The surface that this nanobody covered on its target, a bacterial C_GCAxxG_C_C family protein, was built from three stretches of chain: a glycine-rich loop, a helix end leading into a tryptophan and an arginine, and the end of the C-terminal helix. All structures and outcomes described here were computed, and none was measured in an experiment.

Target sequence: MSTAKIAGELFDEGLSCTRSVLQATGGSINQEVLAATAGFSCGIGKSGCLCGAITGGVMALGLNWRADRSADLIAAFKEAFETTCCRGLSKSYEWMSEEHQGNCRKLTVATAGMVEKLLYDLE

Starting nanobody: QVQLQESGGGLVQAGGSLRLSCAVSGITVSRFRTYWYRQAPGKQRELVAIILPLGGTYYADSAKGRFTISRDNTKNTVYLQMDNLKPEDTAVYYCNAEDPSRNYWGQGTQVTVSS

Predicted starting complex, target first:
């Protein structure tokens, strides 16, 4: 099962976008690392940037010795969505609406796919 | 002195199974990205499977559904379970462990699948 599909399932179970992307990369992740994801969710405490899906991806890259690919994740995300900031990504949606949550799910799934490619040097 | 020692190769009939082991000393293998590669005569070395420090796994298309990479951290050992073997799987199999500054290779173990 792909990392993107797993991340979507985790998001549907109620996990934050940050935690969903990180956990979807597999393996046992200790509780302290999982707790750290809360600091990044909701655009870093609703400050408007950086998207929590991205920060979960950066954590996954670092923990798996691919921190050198973090800029590539940003570039791929910007190519797909233009901005990394929650304010830009969510400007068309009411905060916490079904449409907002659906967009967050889409970002989570897409980011997990990008992270998988970078983790394993695909493409 | 870091050592990666592969074992478990041999001759097997098509449709059979083998389990390769990569016993690691001198480093903690779970802190490394660990790979199985293979190289058939006259061909370039190709990726078979990856296991990440956190335990995520990836398989080349030729291995998906038939091969399973795993790690036993208490034995500091990485495994490749190979099922439904085909003559095309005949190769020397190598384990490789890598972090940002270090890269270690085993000497390889021969797998030969007869038809």

Residues are numbered sequentially along each chain, without an antibody numbering scheme. In the starting model, the binder's CDR2 loop reached all three stretches, touching target Ser28, Leu63, Asn64, Leu119, Tyr120 and Leu122. Binder Arg31 and Arg33 in CDR1, along with Glu98 and Pro100 in CDR3, gathered around target Trp65 and Arg66. Each variant was made by changing binder residues in the best design so far.

The first variant, Leu52→Ile/Leu54→Tyr/Gly56→Ala, was predicted to bind far worse than the start. Binder Leu52 had rested against target Asn64, Leu119 and Tyr120, Leu54 against Leu63 and Asn64, and Gly56 had grazed the glycine-rich loop. The variant could not be placed reliably on the target, so its new contacts were unknown, and no single change could be blamed.

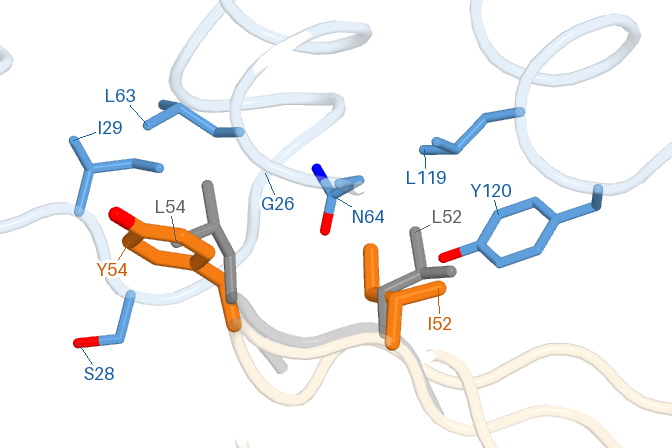
Leu54→Tyr and Leu52→Ile near target Ser28, Leu63, Asn64 and Tyr120, with old side chains gray, new ones orange and target residues blue. These views use one predicted model apiece and draw its polar contacts as dashes; the discussion ignores those that don't recur across predictions.

Leu54→Glu alone brought a large predicted loss. Besides its side-chain packing, the leucine had made hydrogen bonds from its backbone to target Asn64 and to the backbone of target Ser28. With glutamate, no dependable complex emerged. Since glutamate has the same backbone groups, the likely cost was partly burying a charge beside target Leu63.

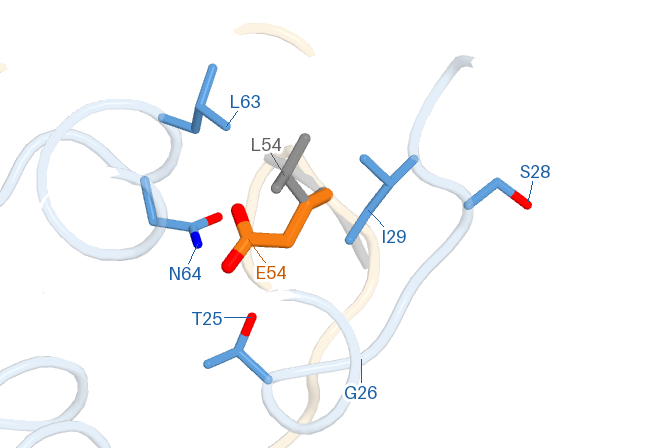
Leu54→Glu, overlaid on the earlier pose beside target Ser28, Ile29, Leu63 and Asn64.

Thr28→Asp, in CDR1, was predicted to be harmless but no help, and it was not kept. Neither residue touched the target steadily, which probably explains why a charge was tolerated here. Elsewhere, binder Pro53 picked up a contact with target Trp65.

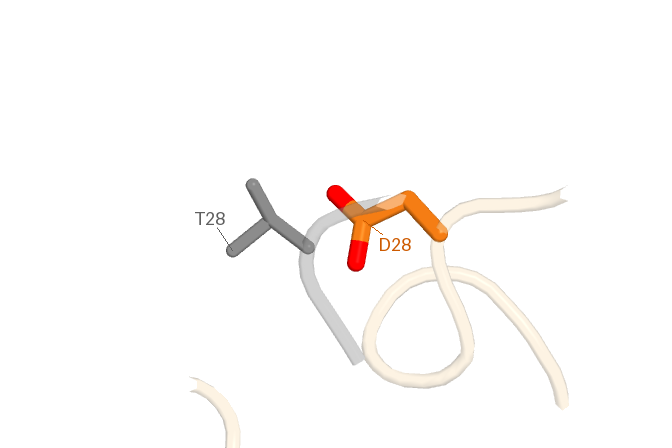
Thr28→Asp, with no target residue close enough to draw.

With Arg33→Glu/Leu54→Tyr/Tyr58→Phe, predicted binding was much weaker. Binder Arg33 had hydrogen-bonded to the backbone of target Asn64 and Leu119, and Tyr58 had lain against target Tyr120 and Leu122. The variant found no convincing position. A glutamate side chain cannot donate those hydrogen bonds, but the bulky tyrosine at 54, shared with the first variant, was also a suspect.

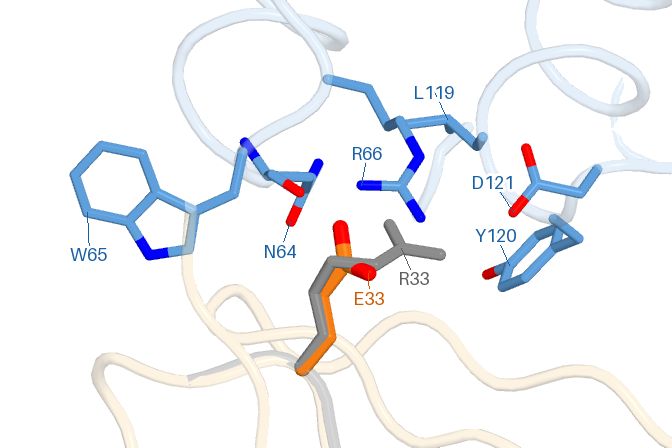
Arg33→Glu, overlaid on the earlier pose among target Asn64, Arg66, Leu119 and Asp121.

Gly55→Gln/Tyr58→Val/Pro100→Val was predicted to be very harmful. Binder Gly55 had brushed target Gly27, and Pro100 had leaned on target Trp65; afterward, the binding arrangement was uncertain. Valine may have been too short to replace the Tyr58 ring against target Tyr120 and Leu122, although replacing a glycine and a proline could also have reshaped their loops.

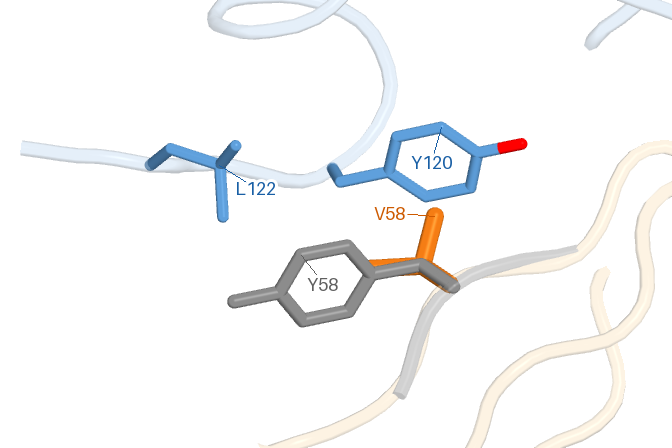
Tyr58→Val, overlaid on the earlier pose next to target Tyr120 and Leu122.

The single change Pro53→Leu made predicted binding far weaker. The proline had sat against target Asn64, whereas the leucine variant gave no trustworthy model of the interface. Proline restricts the backbone, so it may have held its CDR2 neighbors, Leu52 and Leu54, in position for their own contacts.

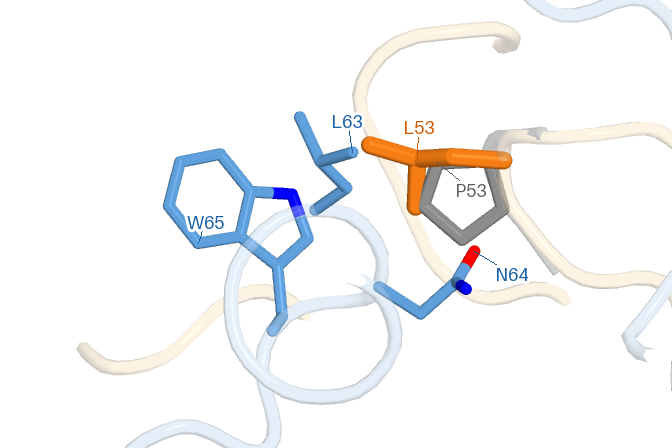
Pro53→Leu, overlaid on the earlier pose by target Leu63, Asn64 and Trp65.

Ile50→Met/Leu52→His/Tyr58→Met produced a large predicted loss. All three original residues had touched target Tyr120, forming a largely hydrophobic cluster around it, and without them the nanobody had no clear placement. Two flexible methionines and a more polar histidine plausibly fitted that tyrosine less well, though their effects could not be separated.

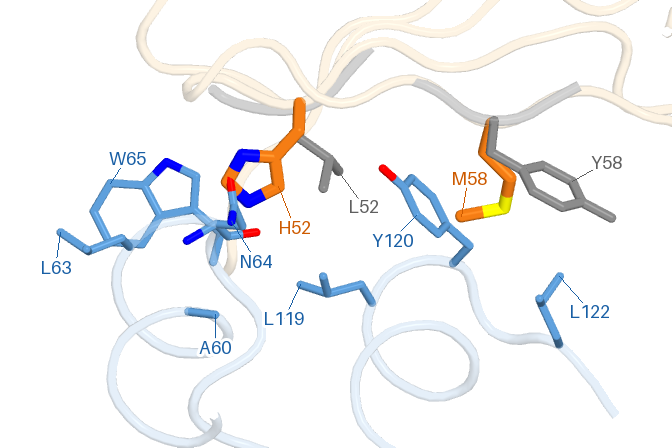
Leu52→His and Tyr58→Met, overlaid on the earlier pose near target Asn64, Leu119, Tyr120 and Leu122.

The Arg33→Gln variant was predicted to bind worse. Arginine had lain along target Trp65 and Arg66 while bonding to the target backbone, but glutamine only skimmed Arg66, Leu119 and Tyr120. The salt bridge from binder Glu98 to target Arg66 also disappeared. Target Trp65 lost its hydrogen bond with binder Arg31 and its contact with Pro100, though it gained packing from Arg31 and Pro53. Arginine's reach and hydrogen bonds apparently outweighed the cost of sitting near the positive Arg66.

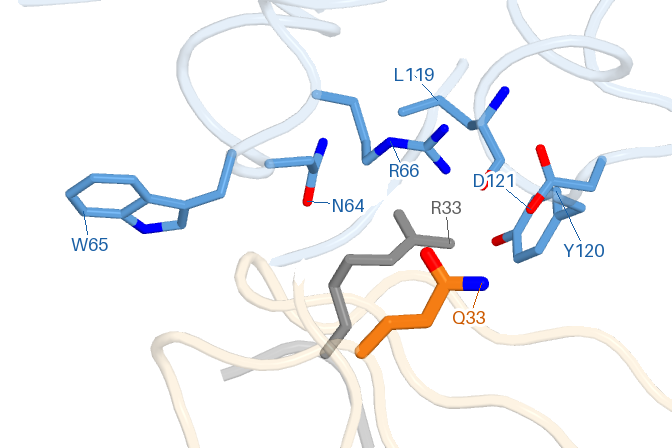
Arg33→Gln among target Asn64, Trp65, Arg66 and Leu119.

Tyr35→Glu gave a predicted gain and became the best design so far. The tyrosine had only lightly touched target Arg66, and the glutamate made no lasting contact, so direct contacts did not explain the result. Nearby, binder Arg33 formed a salt bridge with target Asp121, giving up its hydrogen bond to Asn64 and its packing against Arg66. Binder Arg31 traded its hydrogen bond to target Trp65 for packing, and Pro53 also met that tryptophan. The benefit may therefore have come indirectly, through this rearrangement.

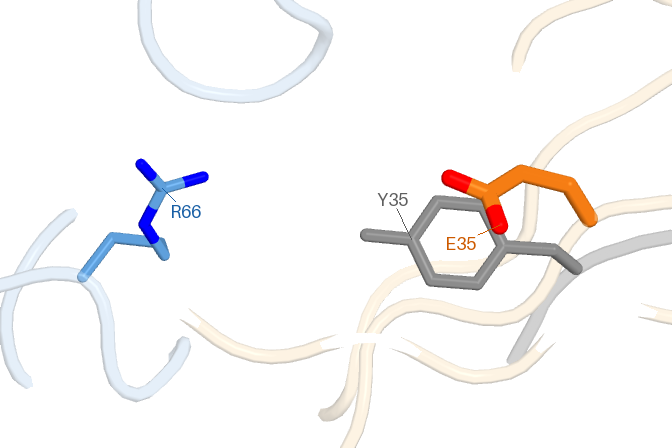
Tyr35→Glu near target Arg66.

Pro53→Leu, tried again with Glu35 in place, was once more predicted to be very harmful. This time the leucine could be modelled, and it touched target Asn64 and Trp65 just as proline had. Binder Arg31 lost its contact with Trp65, and Pro100 shifted from target Arg66 and Asp68 onto Trp65. The contacts at 53 did not account for the loss, which was consistent with proline mattering for loop shape.

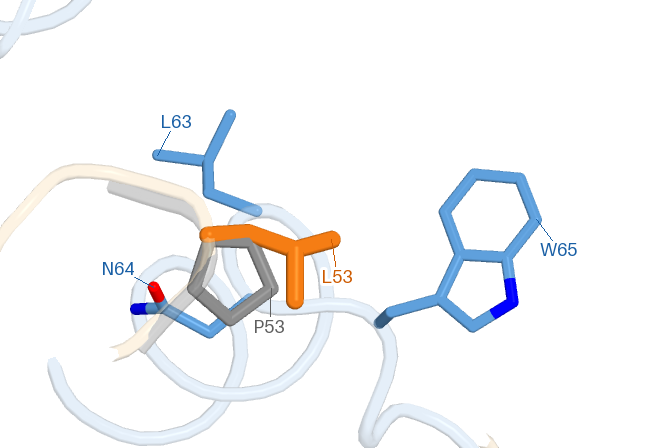
Pro53→Leu beside target Leu63, Asn64 and Trp65.

Predicted binding was stronger with Glu35→Leu/Ile50→Thr/Leu54→Ile, and all three changes were carried forward. Binder Leu35, like the glutamate, had no steady partner, and Thr50 still touched target Tyr120. Ile54 kept the packing against target Leu63 and Asn64 and both backbone hydrogen bonds. These unchanged contacts neither explained the gain nor singled out one change. They did suggest that position 35 needed no negative charge and that 54 accepted another aliphatic residue of the same size.

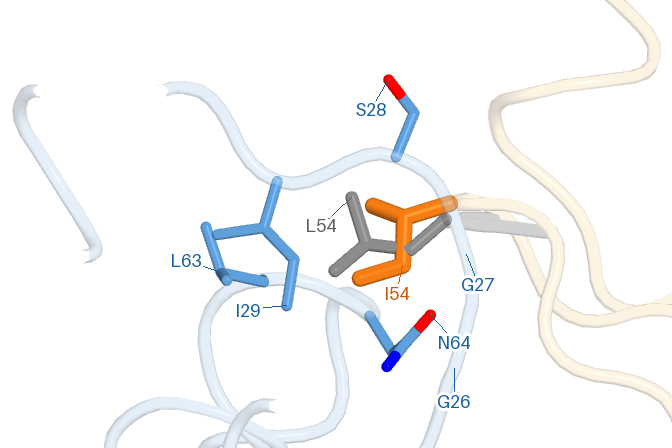
Leu54→Ile beside target Ser28, Ile29, Leu63 and Asn64.

Tyr58→Phe left predicted binding about the same and was not adopted. Phenylalanine lay against target Tyr120 and Leu122 as tyrosine had, implying that the ring did the work and the hydroxyl added little. In hindsight, this change was the least likely cause of the loss with Arg33→Glu/Leu54→Tyr/Tyr58→Phe.

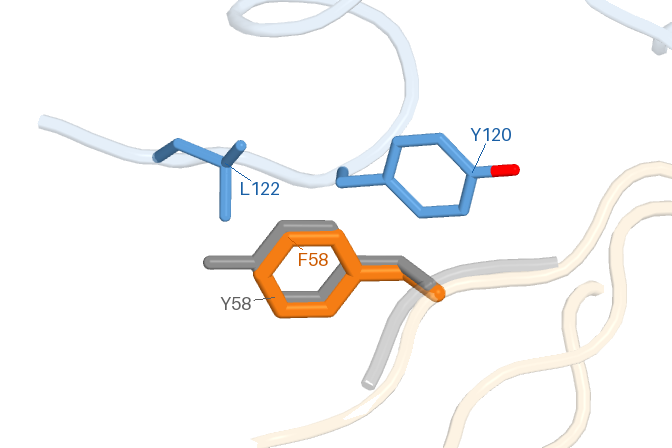
Tyr58→Phe next to target Tyr120 and Leu122.

Thr50→Met/Leu52→Phe/Pro100→Phe was predicted to bind far worse than the best design so far. Binder Thr50 and Leu52 had shared target Tyr120, while Pro100 had rested on target Arg66 and Asp68. No reliable arrangement was found for the variant. Every replacement was larger than the original, so crowding at one or more sites was a reasonable guess.

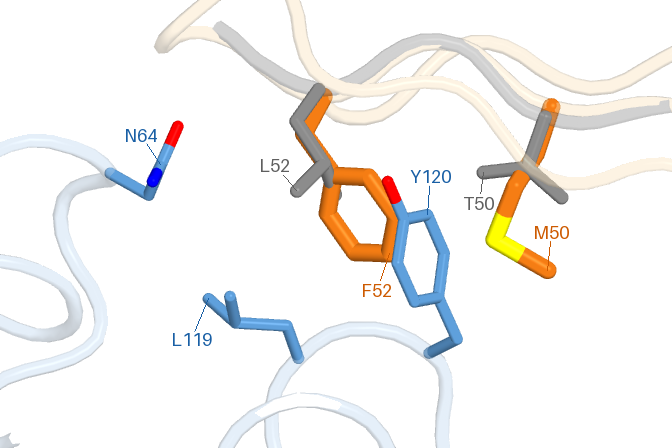
Leu52→Phe and Thr50→Met, overlaid on the earlier pose near target Asn64, Leu119 and Tyr120.

Arg31→Lys/Arg33→Gln/Pro53→Leu led to a large predicted loss. Binder Arg31 and Pro53 had both touched target Trp65, and Arg33 had held target Asp121 and the backbone of Leu119. The new interface was too uncertain to read. Two of these changes had already been unfavorable alone, so the result said little about lysine at 31.

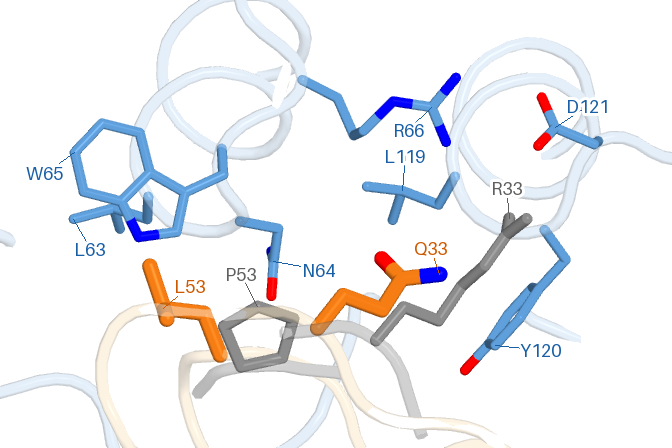
Arg33→Gln and Pro53→Leu among target Asn64, Trp65, Leu119 and Asp121.

For Ile54→Thr/Gly55→Asp/Tyr58→Asp, predicted binding was much weaker. Binder Ile54 had covered target Leu63 and Asn64, Gly55 had just reached Gly27, and Tyr58 had covered Tyr120 and Leu122. The variant could not be positioned with confidence. Stripping nonpolar surface from two packing sites while adding two charges probably suited these uncharged target residues poorly.

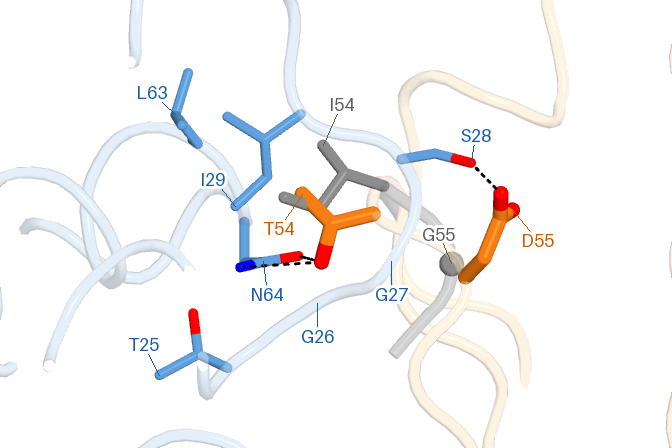
Ile54→Thr and Gly55→Asp near target Gly27, Ser28, Leu63 and Asn64.

Gly56→Arg on its own was predicted to be very harmful. The glycine had made only glancing contact with target Thr25, Gly26, Gly27 and Tyr120, yet arginine left no credible complex. There may have been no room for a long side chain, or the CDR2 turn may have needed backbone angles that glycine adopts most easily.

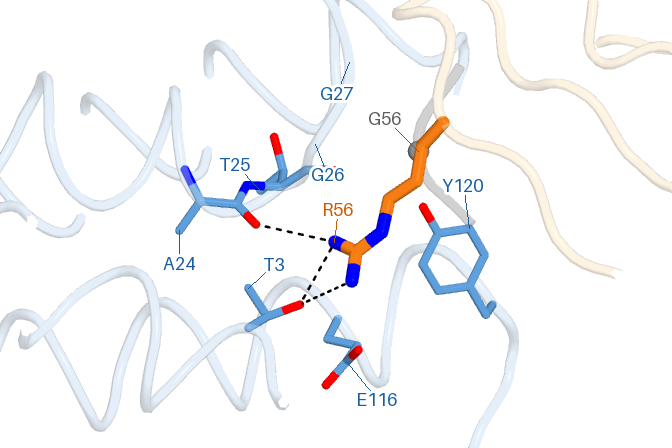
Gly56→Arg near target Thr25, Gly26, Gly27, Glu116 and Tyr120.

The variant Leu52→Val/Thr57→Ile/Tyr58→Glu was predicted to bind much worse. All three original residues had engaged target Tyr120, Leu52 and Tyr58 by packing and Thr57 through a backbone hydrogen bond. Their replacements could not be located reliably against the target. Shortening the leucine and exchanging the ring for a charge may have undone that cluster, but the individual contributions were unresolved.

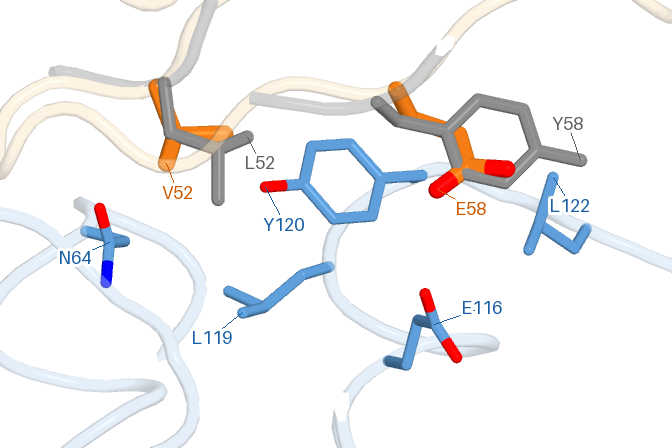
Leu52→Val and Tyr58→Glu near target Asn64, Leu119, Tyr120 and Leu122.

The best design overall carried Tyr35→Leu/Ile50→Thr/Leu54→Ile relative to the start. It was predicted to bind far better than the starting nanobody, although its interface was modelled with only moderate confidence.

Final nanobody: QVQLQESGGGLVQAGGSLRLSCAVSGITVSRFRTLWYRQAPGKQRELVATILPIGGTYYADSAKGRFTISRDNTKNTVYLQMDNLKPEDTAVYYCNAEDPSRNYWGQGTQVTVSS

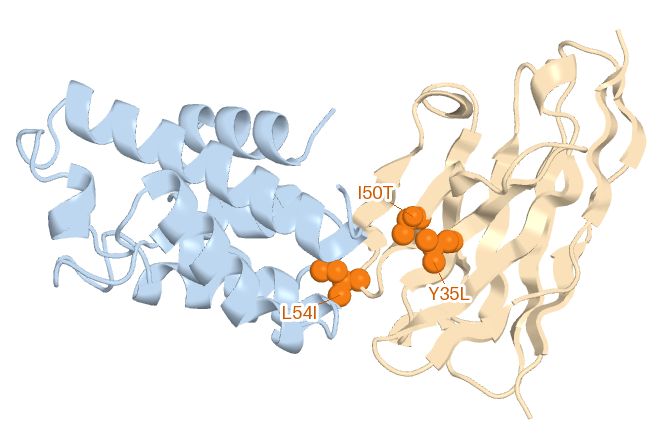
The whole final complex, with the target pale blue, the binder pale orange and the side chains that differ from the start as orange spheres.

Taken together, the predictions favored a binder whose CDR2 carried the interface with closely fitting, mostly nonpolar side chains. That meant leucine at 52 against target Asn64, Leu119 and Tyr120, leucine or isoleucine at 54 against Leu63 and Asn64, and an aromatic ring at 58 against Tyr120 and Leu122. Binder Pro53 and Gly56 were worth preserving, probably because they shaped a loop whose backbone bonded to target Ser28, Asn64 and Tyr120. Threonine or isoleucine served at binder position 50.

Outside CDR2, the predictions favored arginine at binder position 33, reaching target Asp121 and the Leu119 backbone, and designs with glutamate or leucine in place of Tyr35, for reasons that remained unclear. The clearest changes to avoid, each predicted to be harmful alone, were glutamate at 54, leucine at 53, arginine at 56 and glutamine at 33. Replacing Leu52, putting tyrosine at 54 or removing the ring at 58 also accompanied large predicted losses, but only in combination with other changes, so those warnings were less certain.